Client: The target is an Hpt domain-containing protein from Emcibacter, with this sequence: MHHNSKKLDTDQLEQMLGGVNKTQVAPIVEELFRDFSERRAILAAAIQDRDYKSCRIQAHSLKSLSQTFGFEALNQLARKLEEACRNNDDRDIEQIAQGVFDLMGASKEALTLYLAEKGR

The starting minibinder has 63 residues: MSFSEEILIALDKMTRRFIKKVKEILEESGGNNKGLKKLIERLQKTLEEVKKMISYFEKFDDD

This is the structural model for those sequences.
Amino acid sequence: MHHNSKKLDTDQLEQMLGGVNKTQVAPIVEELFRDFSERRAILAAAIQDRDYKSCRIQAHSLKSLSQTFGFEALNQLARKLEEACRNNDDRDIEQIAQGVFDLMGASKEALTLYLAEKGR
Amino acid sequence: MSFSEEILIALDKMTRRFIKKVKEILEESGGNNKGLKKLIERLQKTLEEVKKMISYFEKFDDD
Repeated sequence: MHHNSKKLDTDQLEQMLGGVNKTQVAPIVEELFRDFSERRAILAAAIQDRDYKSCRIQAHSLKSLSQTFGFEALNQLARKLEEACRNNDDRDIEQIAQGVFDLMGASKEALTLYLAEKGR
Repeated sequence: MSFSEEILIALDKMTRRFIKKVKEILEESGGNNKGLKKLIERLQKTLEEVKKMISYFEKFDDD
């Protein structure tokens, strides 16, 4: 069976945001999206500079953040990026990082749609 | 400081800012929202991981 990792584990997300109303969820989500934007810029610069130590650091930290918010697919890809950075494999790193950027966007969209569906 | 240290400092700053924002919202919610408390705890764990990485790389930046 081909199992695609979830872009958003809604049970995990609700553990963090359960009972938080719409006006209070919005600034949390805004801060998360600011965080993602800053992380994307740092990661892109590290890859452009071939600074795989910095890339590994970002991947490790993004893994933790993704787990917190239930971005399961992003979490799994961040794990792969961390491993690729450990191995210094230029081609794998660039390919996996592009996937990370795409999943950061897709994870934001999944969160936005879920909260809209729930009236939050 | 090294480029890796600059990135770790930036991650520390970003995570502290996030925690501060969630704490403000928890206080506005009366301080008892279990989910927000857990979110703060998880973000604090992320911050501790950044601090551990800073300590680890300071150890190996003598190259």

Where does it sit?

Consultant: Its two helices lie across a mostly helical site, which includes the target's hydrophobic I57 and F69, polar S61 and S64, and acidic E31 and E38. All structures and binding effects here are computed, with no experimental test.

Client: Binder R42, in helix 2, rests against target M16 and T68. Is R42D an improvement or a regression?

Consultant: A large predicted regression. D42 hydrogen-bonds to target T68, but packing against M16, S64 and H60 is lost. A short, acidic side chain probably suits this spot poorly.

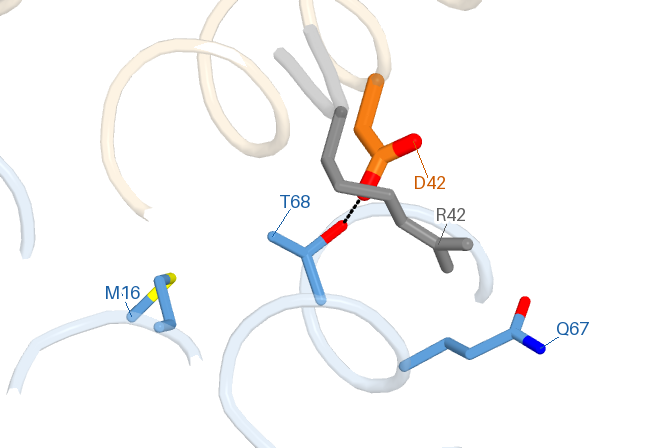
R42D with target M16, Q67 and T68, showing the old side chain in gray, the new in orange and target residues in blue. The close-ups each come from a single predicted structure, whose polar contacts are dashed; the text follows the consensus of the predictions, so the two can differ.

Client: In helix 1, D12 has no lasting contact, while M14 touches target E38 and R39. Is D12L/M14P bad news for binding?

Consultant: No, the prediction is good news, and this becomes the parent sequence. L12 makes no steady contact, P14 keeps target E38, and binder F3 shifts onto target K53 and I57. Proline usually strains a helix, so the gain is hard to explain, and neither substitution can be credited alone.

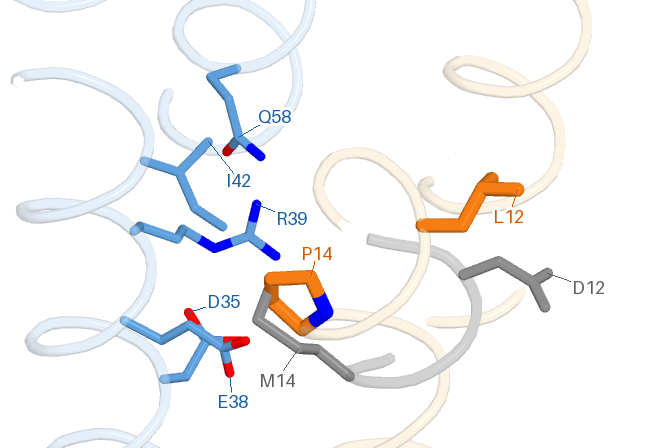
D12L/M14P with target E38, R39 and I42.

Client: Loop residue N33 grazes target G19 and V20, and T46 in helix 2 hydrogen-bonds to target S64. With N33S/T46D, does the binder hold on any differently?

Consultant: Not really; predicted binding is similar, so the parent sequence stays. S33 remains marginal, and D46 bonds to target S61 instead, possibly an even trade.

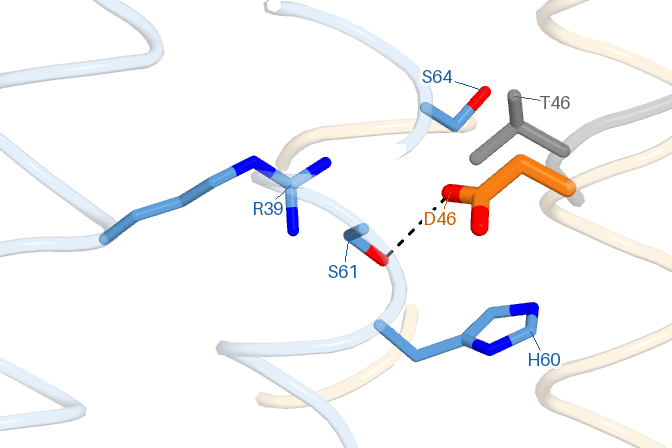
T46D with target H60, S61 and S64.

Client: V50, in helix 2, lies against target I57. Does V50F improve on the parent sequence or fall behind?

Consultant: It is predicted to fall behind. F50 reaches target H60, S61 and S64, while binder F18 loses target D35 and L65. The larger ring may unsettle the surrounding fit.

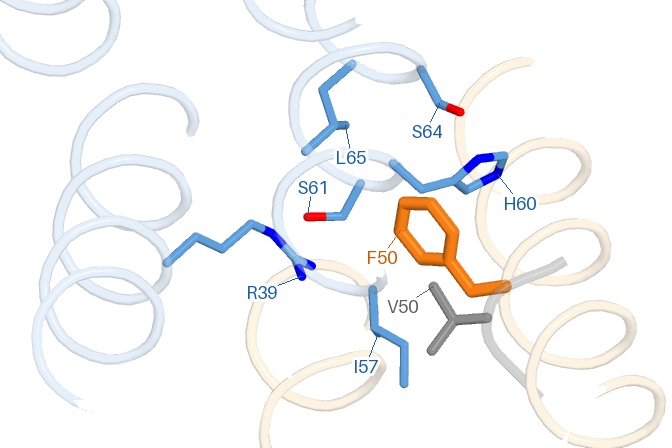
V50F with target I57, H60, S61 and S64.

Client: In helix 1, T15 hydrogen-bonds to target R39, and F18 touches target E31, L32, D35, L65 and F69. Is T15S/F18I bad news?

Consultant: Neither good nor bad in the prediction, and it isn't kept. S15 preserves the bond, while I18 retains only target E31 and L32. A smaller hydrophobic group apparently suffices in this pairing.

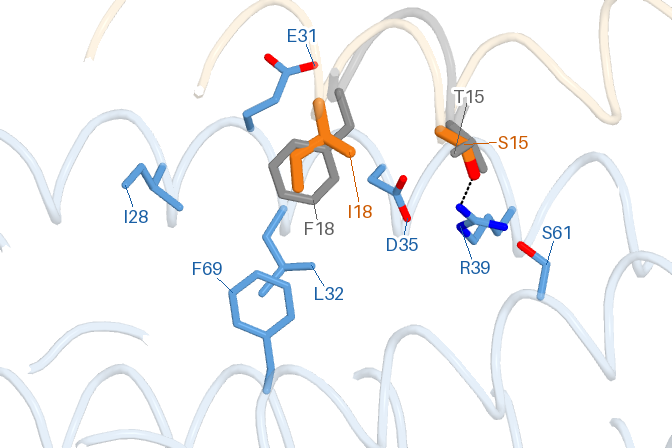
T15S/F18I with target E31, L32, R39 and F69.

Client: L36, in helix 2, sits against target V20. If we swap in L36N, does the hold change?

Consultant: Yes, the modelled hold weakens. N36 only brushes target G19, V20, N21 and Q24. A polar amide likely cannot replace leucine's hydrophobic contact with valine.

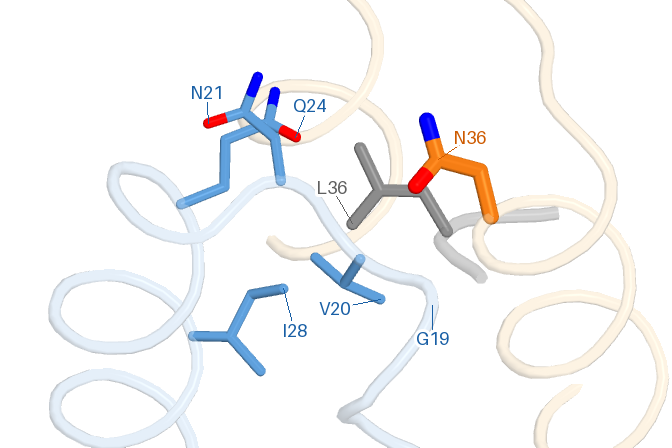
L36N with target G19, V20, N21 and Q24.

Client: Binder R42 touches and hydrogen-bonds to target T68, and D61, late in helix 2, forms a salt bridge with target K53. Is R42K/D61E a step forward or back?

Consultant: Neither; it is predicted to perform on par and is set aside. K42 still meets target T68, and E61 keeps the bridge. Together with R42D, this suggests that length or positive charge matters at position 42.

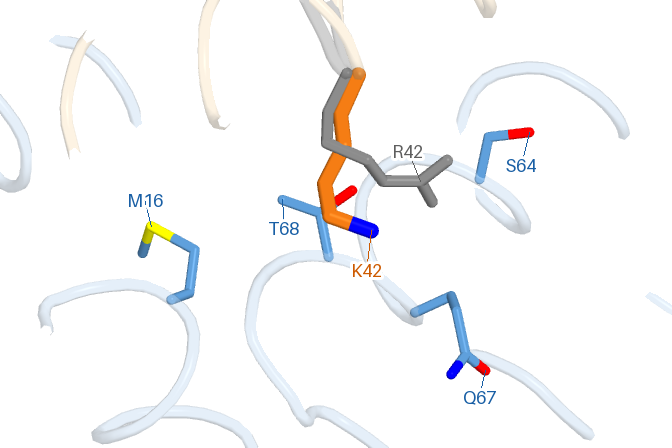
R42K with target M16, Q67 and T68.

Client: K21, in helix 1, leans on target E31. Does K21R spell trouble?

Consultant: No, expected binding hardly moves, and the parent sequence stands. R21 touches the same glutamate, so these long, positive side chains seem interchangeable here.

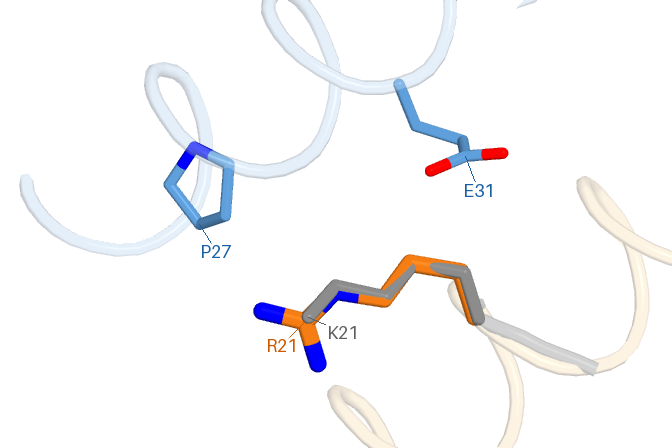
K21R with target P27 and E31.

Client: Binder T46 touches target S61 and S64, hydrogen-bonding to the latter. Does the T46N variant hold on differently?

Consultant: Yes, it is predicted to hold on better, and it becomes the parent sequence. N46 still touches both serines and hydrogen-bonds to the side chain and backbone of target S61. An amide can both donate and accept hydrogen bonds, which plausibly suits this polar patch.

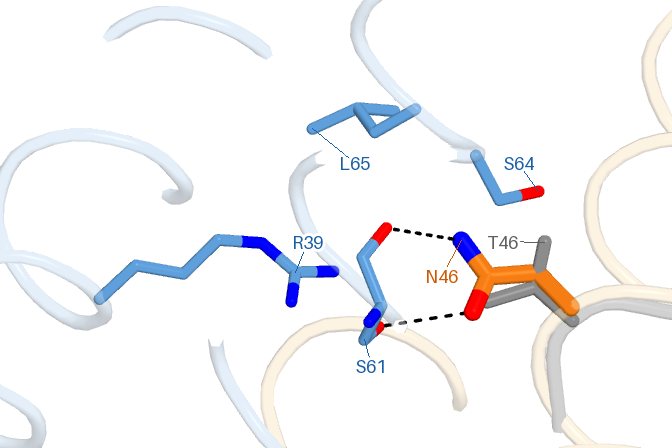
T46N with target S61, S64 and L65.

Client: K13 in helix 1 has no stable contact, while F57 in helix 2 covers target K53, R56 and I57. Is K13D/F57M an improvement or a regression?

Consultant: A predicted regression. D13 has no steady partner either, M57 loses target R56, and binder N46 loses its bond to the target backbone. Removing the broad ring may be responsible, but the charge reversal could also contribute.

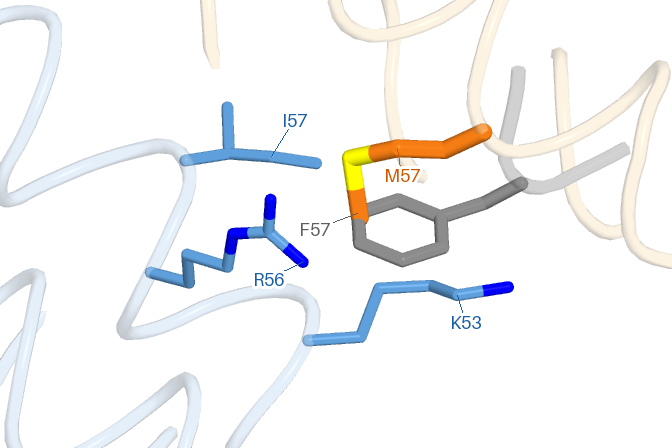
F57M with target K53, R56 and I57.

Client: R17, in helix 1, forms salt bridges with target E31 and E38, close to the like-charged target R34. Binder D61 pairs with target K53. Is R17N/D61E bad for binding?

Consultant: Neither bad nor good, as modelled, so it isn't adopted. Those bridges all disappear, while binder K13 gains one with target E38. That may compensate, or the original bridges may add little.

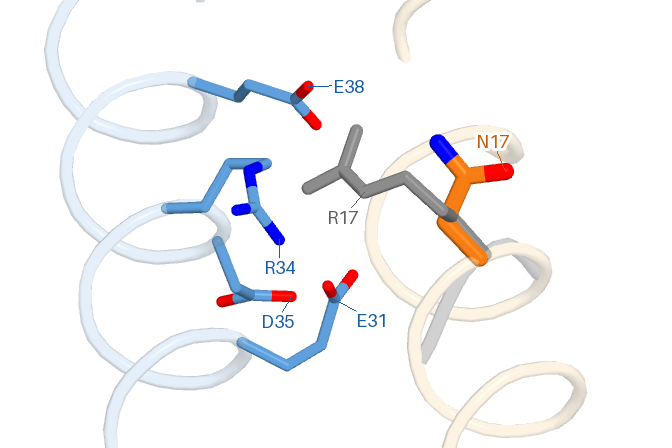
R17N with target E31, R34 and E38.

Client: If R17K alone replaces that arginine bridging target E31 and E38, is the hold any different?

Consultant: Not really; the computed hold is much as before, and R17 stays. K17 bridges only to target E38, suggesting that the E31 bridge is dispensable.

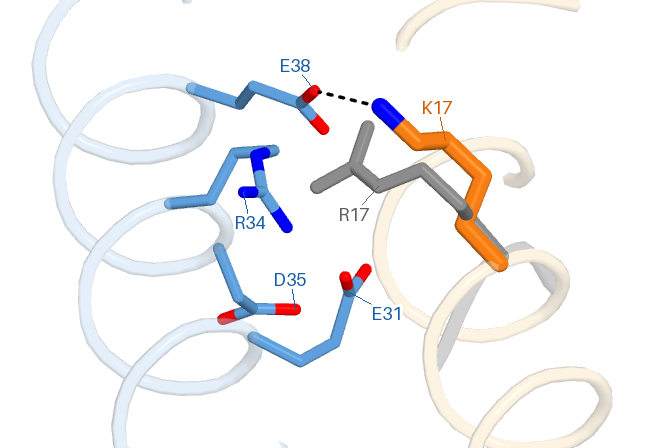
R17K with target E31, R34 and E38.

Client: I9, in helix 1, has no regular target contact. Is I9E a gain or a loss?

Consultant: Neither; predicted binding is on par, and the parent sequence is unchanged. E9 also finds no steady partner, which probably explains the indifference.

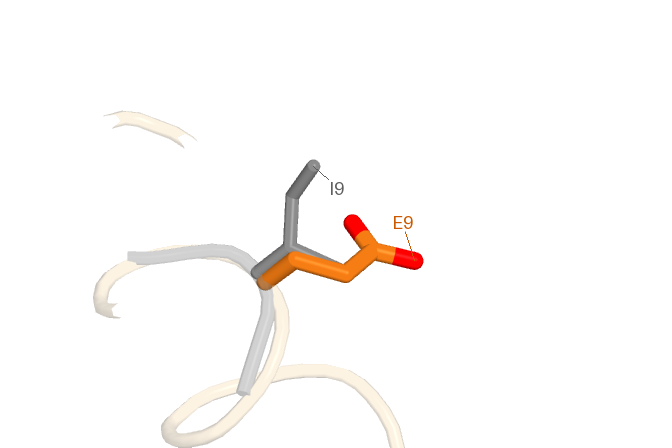
I9E, with no target residue near enough to draw.

Client: F3, in the opening loop, touches target K53 and I57, and E49 in helix 2 hydrogen-bonds to target H60. Is F3K/E49I bad news?

Consultant: Yes, predicted binding weakens. K3 makes no lasting contact, and I49 touches target H60 without the hydrogen bond. Either loss could account for it.

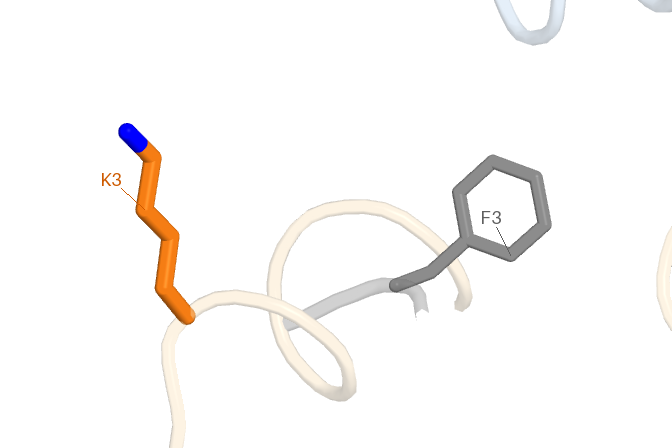
F3K, with the old binder overlaid on the new pose and no target residue near enough to draw.

Client: In helix 2, L43 skims target L65, and N46 hydrogen-bonds to target S61. Does L43Y/N46K alter the hold?

Consultant: Yes, the predicted hold is far weaker. Y43 reaches target F69 and K46 bonds to target S64 and T68, but the S61 bonds vanish and binder F18 loses target D35 and L65. Two larger side chains may crowd the interface, though their effects can't be separated.

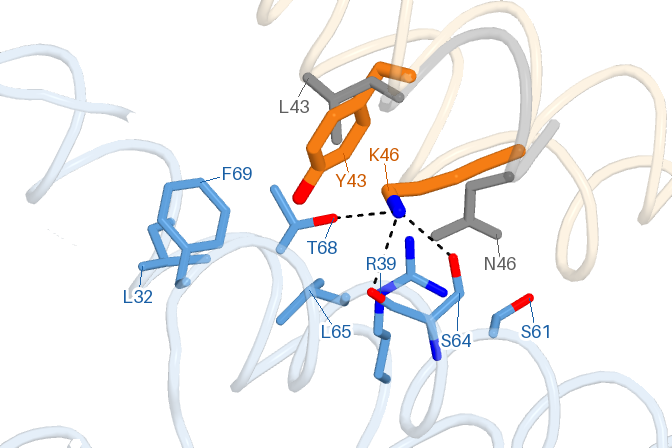
L43Y/N46K with target S61, S64, L65, T68 and F69.

Client: Binder F3 lies on target K53 and I57, and binder K21 on target E31. Is F3H/K21I an advance or a setback?

Consultant: A predicted setback. I21 keeps its contact, but H3 merely grazes target D49. Both variants that remove F3 fare worse, which points to its hydrophobic ring, although neither isolates it.

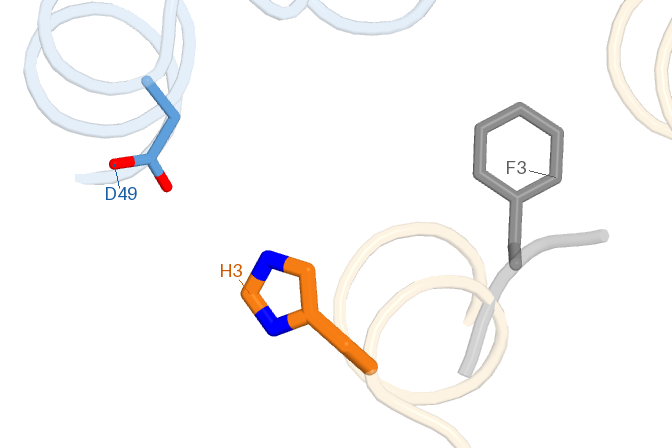
F3H with target D49, the old binder overlaid on the new pose.

Client: Which design comes out best overall?

Consultant: The one carrying D12L/M14P/T46N, which has a confidently modelled interface and is predicted to bind better than the start: MSFSEEILIALLKPTRRFIKKVKEILEESGGNNKGLKKLIERLQKNLEEVKKMISYFEKFDDD

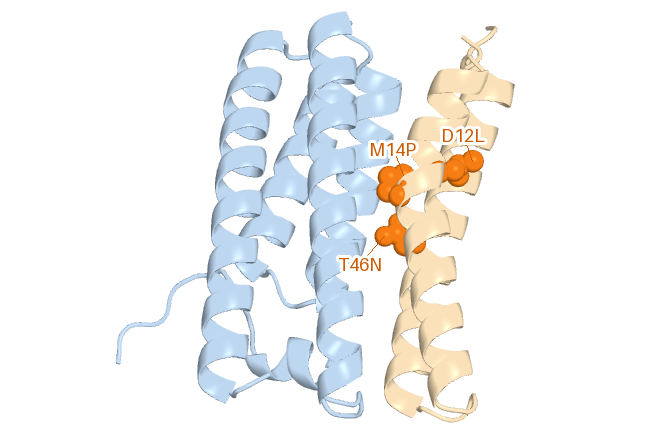
The whole final complex, with the target pale blue, the binder pale orange and the side chains changed by D12L/M14P/T46N as orange spheres.

Client: So what does this target want from a binder?

Consultant: The predictions favor hydrophobic contacts around a well-matched polar center. Single substitutions support asparagine at binder position 46 for target S61, leucine at 36 against target V20, compact valine at 50 against target I57, and a long, positive side chain at 42 beside target T68.

Paired substitutions give less certain support to the binder's L12 with P14, and to phenylalanines at 3 and 57 over target K53 and I57. Binder position 18 appears to accept a smaller hydrophobic residue, and there is some freedom at 9, 17, 21 and 61.

The predictions argue against aspartate at binder position 42, a polar amide at 36, a bulky ring at 50, and enlarging 43 and 46 together. New contacts seem to help little when they displace the existing fit.